Nanobody design against a Peptidase S12 Pab87-related C-terminal domain-containing protein

The target was a Peptidase S12 Pab87-related C-terminal domain-containing protein from a Gammaproteobacteria bacterium.

Target sequence: MEQELRAVAKLSAEQLSRFAGAYEMPEYETFNVRVVGDYLEMASGSFDPPMMVLPKGSTEFFSVDDGEIVTFDVEGEEVLGFEVWSLRAERVRQ

Starting nanobody, numbered sequentially along the chain: EVQLVESGGGVVQPGGSLRLSCVASRITYSIPAMAWYRQTPGNQRDWLATITKDGKANYADSVKGRFTVSRDNAKNTVYLQMNSLRPEDTALYYCRDLLYQYWGQGTLVTVSS

Modelled complex:
Amino acid sequence: MEQELRAVAKLSAEQLSRFAGAYEMPEYETFNVRVVGDYLEMASGSFDPPMMVLPKGSTEFFSVDDGEIVTFDVEGEEVLGFEVWSLRAERVRQ
Amino acid sequence: EVQLVESGGGVVQPGGSLRLSCVASRITYSIPAMAWYRQTPGNQRDWLATITKDGKANYADSVKGRFTVSRDNAKNTVYLQMNSLRPEDTALYYCRDLLYQYWGQGTLVTVSS
């Protein structure tokens, strides 16, 4: 990763945990988001390995391998979904 | 399981151009994002460009303005147009399915006088 100017935010494990869960893009398998230390892993279906994303802000993350931005959609204390690759995934309601 | 095959590599002089292709097969879906990387011996793979299904592209600073990524969704094909090539662009070029993180086997580009 060559971009030193990219800010890496610090989020607590508690702050990160709100994003964990299952999300659906209608044309694709469920994305699973989990906390790993101080970052998130995101993977679709059974086709691993996961994408590692680091916090860029309170609701924005970036992929360490390619810099793609993942933006979570938050309303109050609820995480509703995320956007990546100009596509939206909706959180699977619990 | 998706299969990615790169092509279009070859030998070209500095200042020249090449167009690489990456064809995805054995696929039942439209890949939401594809990326190009390159690798020189003894080094990690460097990200170059990403293109989304709707055609939005991002580029690494090292290639911005010289390389253009595009895609033809009907053919499950992504292209990398490389202009103003330099000796430091000599590398093995890979495409990658960002959804499932699959790699192609690469196509060699050599820029030399």

All structures here were computed, and every effect on binding is a prediction drawn from them, not a measurement.

The first mutant combined Thr52→Arg in the binder's CDR2 with Leu98→Lys in CDR3. Both original residues rested against target Trp85. Predicted binding versus the starting design was stronger, and this became the running best. Both new side chains still touched Trp85, while Arg52 formed a salt bridge with target Glu68 and Lys98 bridged to target Asp65 and Asp66. Binder Tyr37 also gained a hydrogen bond to Asp65. Long basic residues probably suited this patch because their hydrocarbon stems could cover the tryptophan while their tips reached the acids.

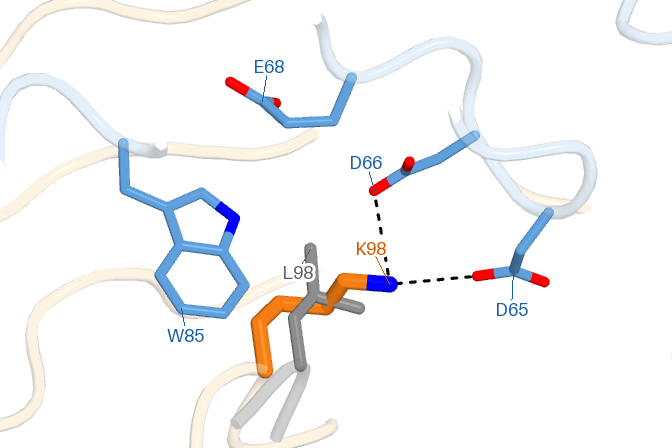
Leu98→Lys beside target Asp65, Asp66, Glu68 and Trp85, with the old side chain gray, the new one orange and target residues blue. Throughout, dashed lines are the polar contacts of just the one model drawn; the text counts only contacts that most of the models share.

Ser30→Gly in CDR1 came with Lys98→Leu, Leu99→Tyr and Tyr100→Leu in CDR3. Ser30 had made a backbone hydrogen bond to target Tyr28, Lys98 held its salt bridges, Leu99 sat among target Tyr28, Phe31 and Trp85, and Tyr100 lay against target Glu29. This form was predicted to perform far worse than the running best, and it had no reliable pose. Losing the charge at 98 and crowding the aromatic cluster at 99 were both plausible causes.

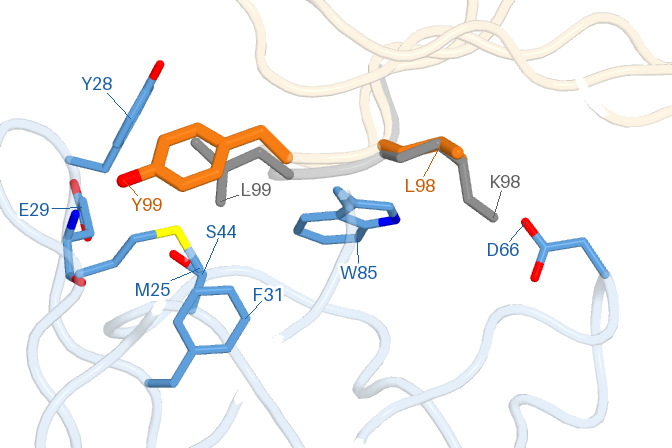
Leu99→Tyr and Lys98→Leu, superimposed near target Tyr28, Phe31, Asp66 and Trp85.

The binder was next altered by Arg52→Leu and Lys98→Gln, replacing the residues that flanked target Trp85 and paired with Glu68, Asp65 and Asp66. Its predicted grip was greatly loosened, and its position on the target became uncertain. Neither neutral replacement could form a salt bridge, which suggested that charge mattered at one or both sites.

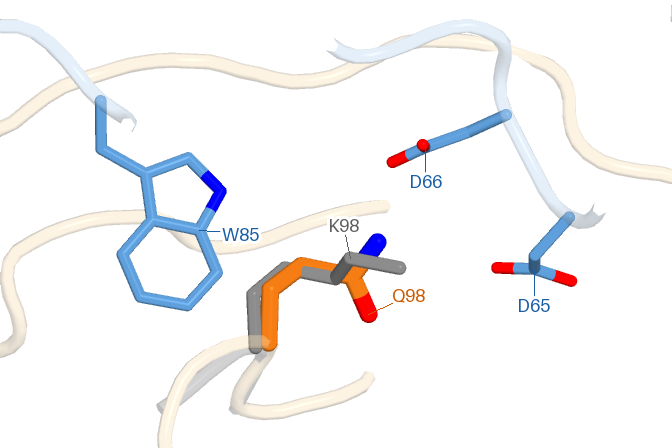
Lys98→Gln, superimposed near target Asp65, Asp66 and Trp85.

Ala33→Ser in CDR1 was joined by Arg52→Ser, Lys98→Tyr and Leu99→His. All the original residues touched target Trp85, with Arg52 and Lys98 also engaging the nearby acids. When introduced, these mutations severely impaired predicted binding and left no trustworthy complex. They removed positive charge and made the tryptophan's surroundings more polar, and either could have hurt.

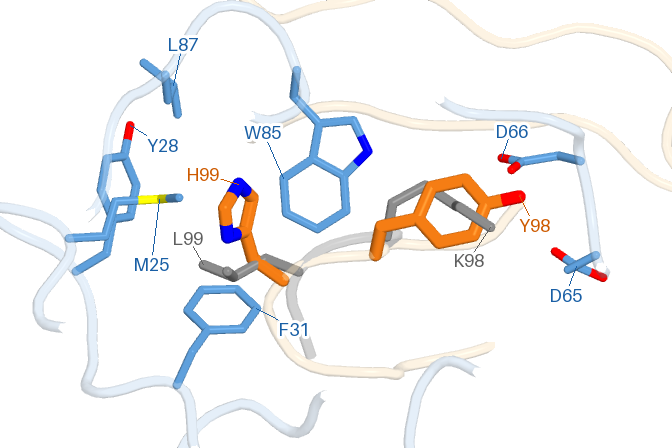
Leu99→His and Lys98→Tyr, superimposed near target Tyr28, Phe31, Asp65, Asp66 and Trp85.

Tyr29→Leu and Pro32→Val changed CDR1, where Tyr29 leaned on target Tyr28 and Pro32 contacted target Tyr28, Trp85 and Leu87. Following these mutations, the binder was expected to bind much less tightly. No dependable placement emerged. Both replacements were hydrophobic, so ring shape, or the proline's restraint on the loop, may have mattered more than hydrophobicity alone.

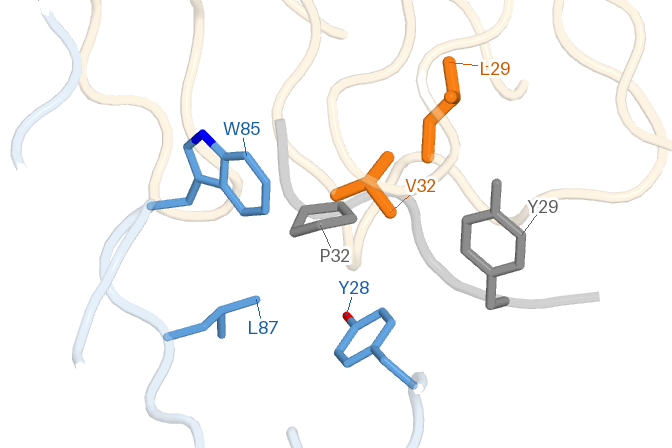
Pro32→Val and Tyr29→Leu, superimposed near target Tyr28, Trp85 and Leu87.

Tyr29→Ser and Leu99→Val shortened two binder residues that met target Tyr28, with Leu99 also reaching Phe31 and Trp85. The predicted effect was much weaker binding, and the modeled pose was doubtful. The smaller side chains presumably left the target's aromatic rings poorly covered.

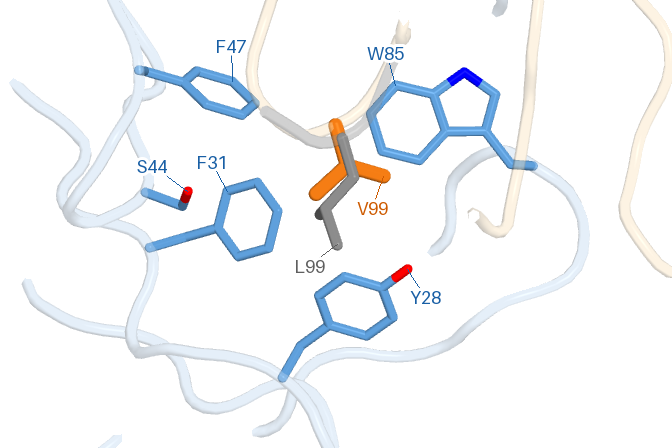
Leu99→Val near target Tyr28, Phe31 and Trp85.

Thr50→Lys in CDR2 was paired with Tyr100→Ser. Thr50 only grazed target Asp66 and Glu68, and Tyr100 contacted target Glu29. Predicted binding versus the running best was far weaker, with no settled orientation. Lysine may not have fitted at 50, or serine may have offered too little at 100. Adding positive charge near the acids was evidently no guarantee.

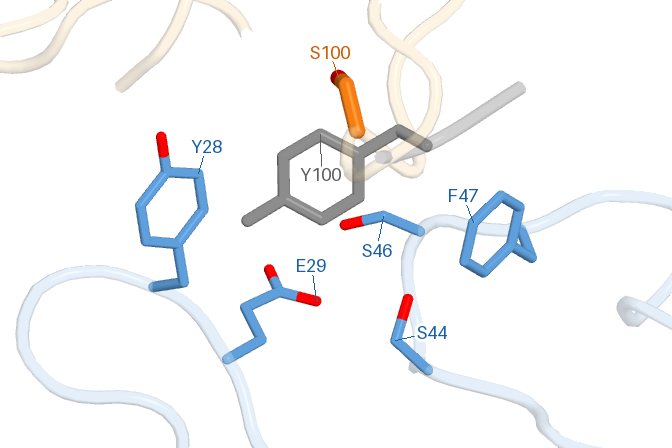
Tyr100→Ser near target Tyr28, Glu29 and Ser44.

Another mutant carried Tyr29→Phe, Lys98→Arg, Tyr100→Phe and Tyr102→His. The binder tyrosines had touched target Tyr28, Glu29 and, faintly, Phe47, respectively, while Lys98 bridged to Asp65 and Asp66. This form was predicted to perform worse than the running best and could not be placed with confidence. The substitutions were fairly conservative, so the hydroxyls or the exact shape of lysine may have counted, though no cause was isolated.

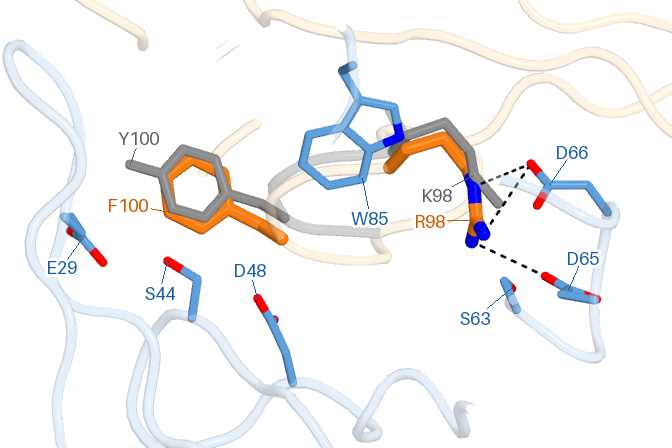
Lys98→Arg and Tyr100→Phe near target Glu29, Asp65, Asp66 and Trp85.

Arg52→Asn and Gln101→Phe altered CDR2 and CDR3. Arg52 had engaged target Glu68 and Trp85, and Gln101 lay against target Pro49, hydrogen bonding to its backbone. The computed grip was sharply loosened, and the binding mode was unresolved. Asparagine lacked arginine's reach and charge, and a phenylalanine side chain could not donate the hydrogen bond, so either loss might have been responsible.

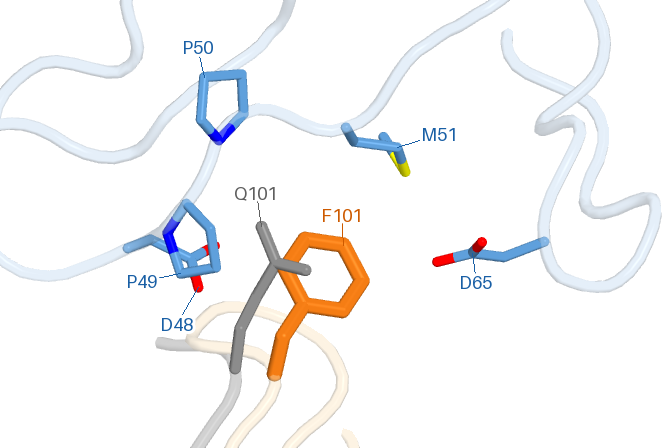
Gln101→Phe near target Asp48, Pro49 and Pro50.

Arg52→Thr restored the starting residue in place of the partner of target Glu68, while Tyr100→Gly removed the ring beside target Glu29. Together they badly impaired predicted binding, and no convincing pose remained. Besides the lost salt bridge, glycine may have made CDR3 too flexible.

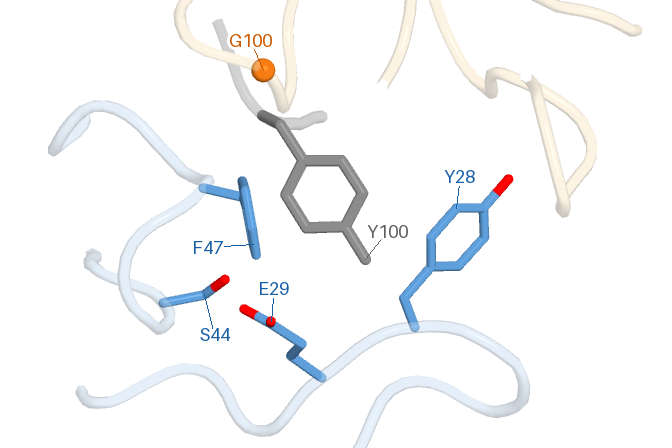
Tyr100→Gly near target Tyr28, Glu29 and Phe47.

Ala33→Glu and Gln101→Asp replaced the binder's contacts with target Trp85 and Pro49. Following these mutations, the binder was expected to bind far less tightly, and its location was unclear. Both added negative charge against an already acidic surface, making repulsion a reasonable explanation. Glutamate may also have been too bulky beside the tryptophan.

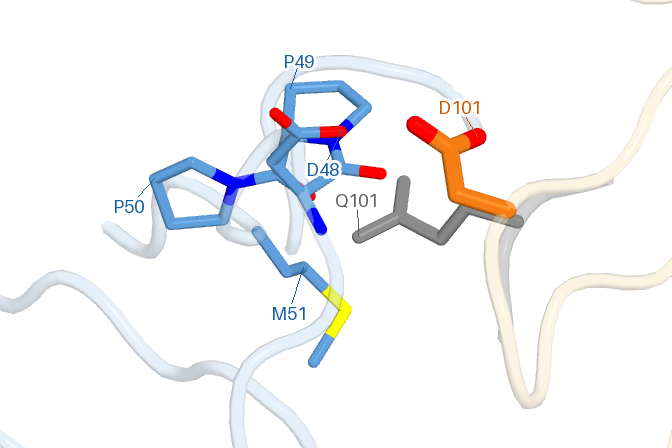
Gln101→Asp, superimposed near target Asp48, Pro49 and Pro50.

Arg52→Tyr came with Arg96→Leu in CDR3. These arginines had formed salt bridges with target Glu68 and Asp65, respectively. The predicted effect was weaker binding, again without a credible pose. Tyrosine could in principle have covered target Trp85, but neither replacement could balance an acid's charge.

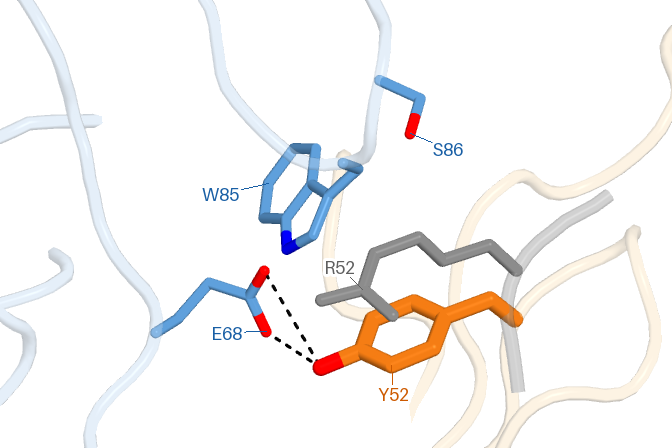
Arg52→Tyr near target Glu68, Trp85 and Ser86.

Lys53→Ile, Asp54→Glu and Asn58→Arg in CDR2 accompanied Tyr100→Arg. The old CDR2 residues only brushed target Tyr28, Ser86 and Glu68, respectively, and Tyr100 rested on target Glu29. Predicted binding versus the running best was stronger, and the whole set was carried forward. Arg58 formed a salt bridge with Glu68 and a hydrogen bond to the backbone of target Asp66, despite approaching the like charge of target Arg6. Binder Arg52 gained a hydrogen bond to Ser86. Ile53 and Glu54 made no lasting contact, and Arg100 only skimmed target Tyr28 and Ser46. The added contacts with the acidic patch were the most visible explanation, although Arg58 was never tested alone.

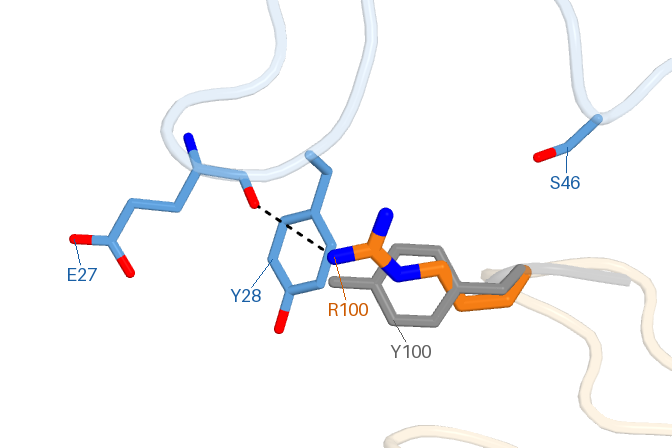
Tyr100→Arg, superimposed near target Glu27, Tyr28 and Ser46.

Leu99→Tyr and Arg100→Met were made on this new running best, in which Leu99 contacted target Tyr28 and Trp85 and Arg100 had only its light contacts. This form was predicted to perform far worse, with no reliable fit to the target. Tyrosine at 99 had now appeared in two poor mutants, suggesting it was too large there, though the lost charge at 100 could have contributed.

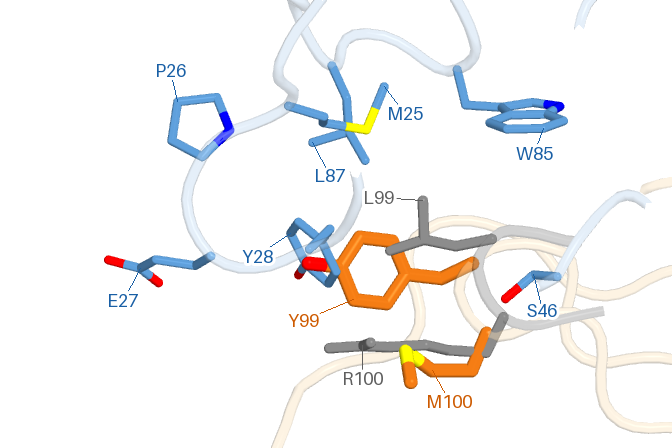
Leu99→Tyr and Arg100→Met, superimposed near target Met25, Tyr28, Ser46 and Trp85.

The binder was then altered by Ala57→Thr in CDR2 and Tyr102→Lys in CDR3, where neither residue had a persistent target contact. Its predicted grip was greatly tightened, and this became the running best. The new residues made no stable contact either, so direct interactions did not explain the gain. Elsewhere, binder Tyr29 gained packing and a hydrogen bond with target Glu29, and Arg100 now formed a salt bridge with that glutamate. Binder Gln101 hydrogen bonded to the backbone of target Pro50, and binder Asp61 no longer sat near the like charge of target Glu2. A shift in the loops or the added positive charge may have helped indirectly.

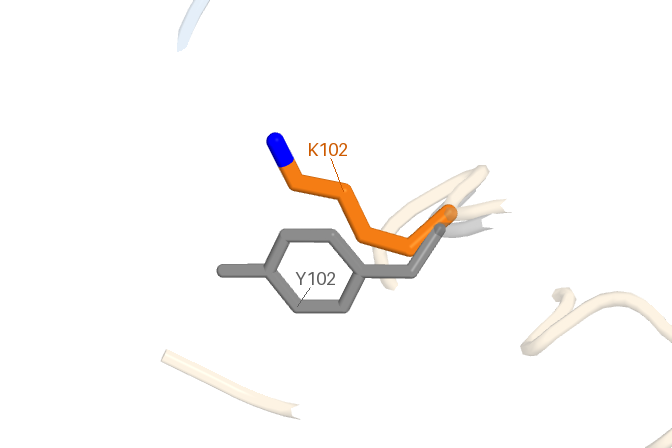
Tyr102→Lys, superimposed, with no target residue close enough to be drawn.

Ser30→Pro and Ala33→Pro changed CDR1, where Ser30 lightly touched target Tyr28 and Ala33 sat against target Trp85. When introduced, they severely impaired predicted binding. Pro30 still grazed Tyr28, and Pro33 reached both Trp85 and target Leu87. Binder Ile53 and Leu99 gained hydrophobic contacts too, but Tyr29 lost its hold on target Glu29 and Pro32 left Leu87. The prolines probably reshaped the loop at a cost the new packing could not repay.

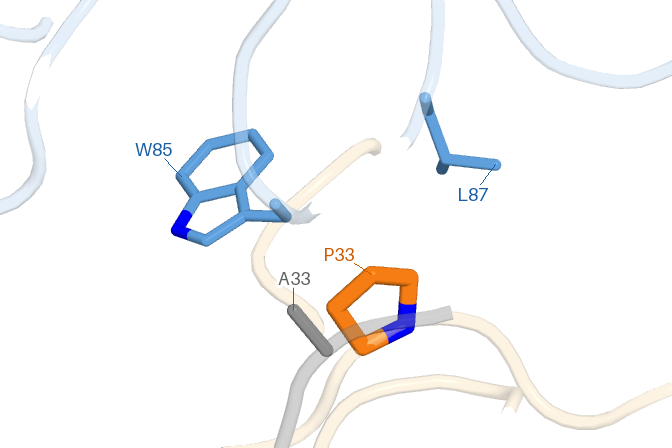
Ala33→Pro beside target Trp85 and Leu87.

Ala33→Pro, at the Trp85 contact, was also combined with Ile31→Leu, at a CDR1 position with no regular target contact. Following these mutations, the binder was expected to bind less tightly. Pro33 again reached target Leu87, and binder Tyr29 again lost target Glu29, while Pro32 came away from target Tyr28. The repeated pattern pointed to proline at 33 disturbing CDR1, though it was never tried alone.

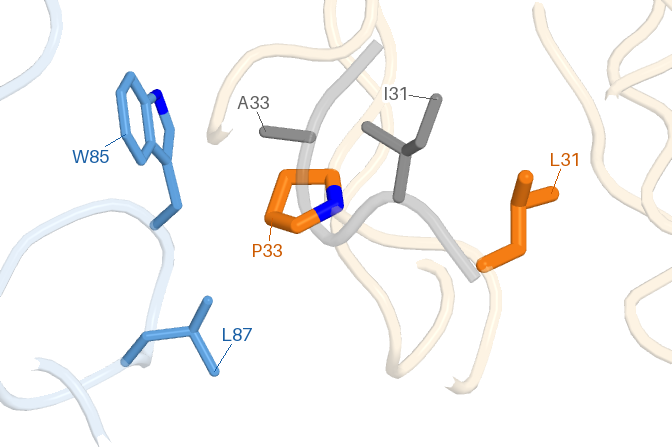
Ala33→Pro and Ile31→Leu near target Trp85 and Leu87.

Tyr29→Gly, Thr50→Val, Leu99→Met and Arg100→Val spanned all three loops. Tyr29 had engaged target Tyr28 and Glu29, Thr50 was marginally touching Asp66 and Glu68, Leu99 occupied the aromatic cluster, and Arg100 paired with Glu29. The computed effect was much weaker binding, and no pose could be trusted. Removing both partners of target Glu29 was a plausible cause among several.

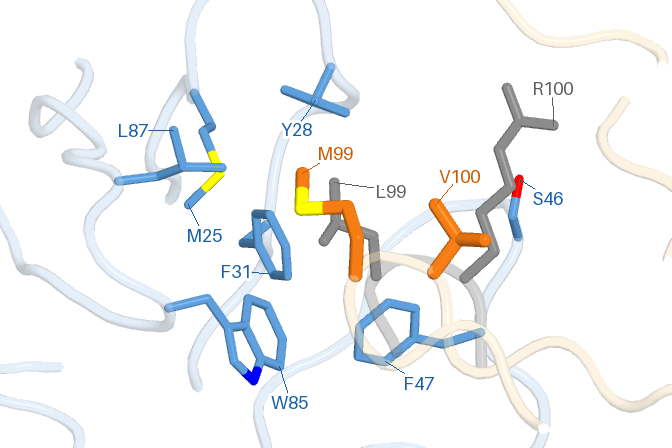
Leu99→Met and Arg100→Val near target Tyr28, Phe31, Ser46 and Trp85.

Tyr29→Ser was paired with Lys102→Asn. Tyr29 contacted target Tyr28 and hydrogen bonded to Glu29, whereas Lys102 had no consistent partner. Predicted binding versus the running best was weaker. Ser29 still touched Tyr28 but no longer reached Glu29, and Asn102 just brushed target Asp48. Binder Gln101 traded its backbone hydrogen bond from target Pro50 to Ser44. The shorter side chain at 29, the lost charge at 102, or both may have been responsible.

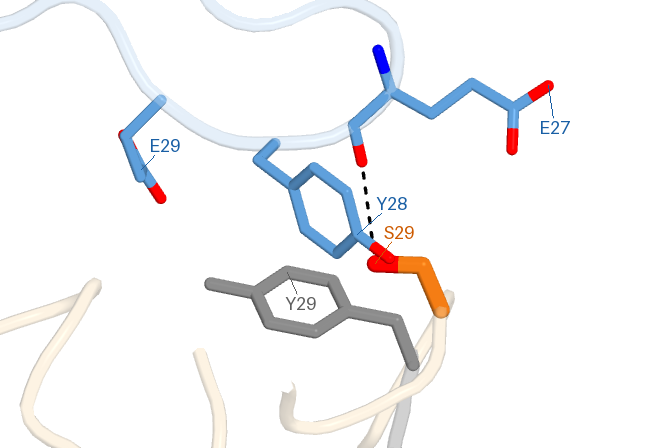
Tyr29→Ser near target Glu27, Tyr28 and Glu29.

The best design overall carried Thr52→Arg, Lys53→Ile, Asp54→Glu, Ala57→Thr, Asn58→Arg, Leu98→Lys, Tyr100→Arg and Tyr102→Lys. It had a confidently modeled interface and was predicted to bind far better than the starting design.

Final sequence: EVQLVESGGGVVQPGGSLRLSCVASRITYSIPAMAWYRQTPGNQRDWLATIRIEGKTRYADSVKGRFTVSRDNAKNTVYLQMNSLRPEDTALYYCRDKLRQKWGQGTLVTVSS

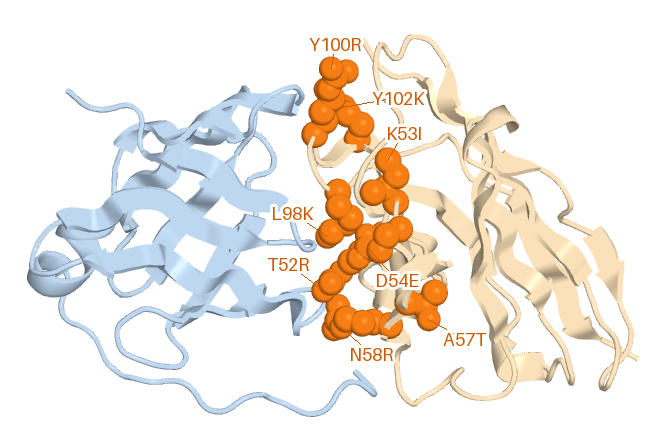
The final complex, with the target pale blue, the binder pale orange and side chains that differ from the start shown as orange spheres.

The predictions favored a binder that covered the target's aromatic residues and met the surrounding acids with long basic side chains. Binder Arg52 and Arg58 served target Glu68, Arg96 and Lys98 served Asp65, Lys98 also reached Asp66, and Arg100 paired with Glu29. Framework Tyr37 and Trp47 supported the same patch at Asp65 and Asp66. Against target Tyr28, Phe31, Trp85 and Leu87, the preferred set was a medium-sized leucine at 99, proline at 32 and a small alanine at 33. Binder Tyr29 supplied a ring and a hydroxyl for target Tyr28 and Glu29, and Gln101 supplied a hydrogen bond donor for the target backbone. Thr57 and Lys102 were favored as a pair, for reasons that remained unclear.

The predictions disfavored mutants that neutralized binder positions 52, 96 or 98, placed acids at 33 and 101, replaced Tyr29 or Leu99, put lysine at 50, or added prolines to CDR1. Because every mutant changed several residues, these preferences applied more firmly to the combinations than to any single position.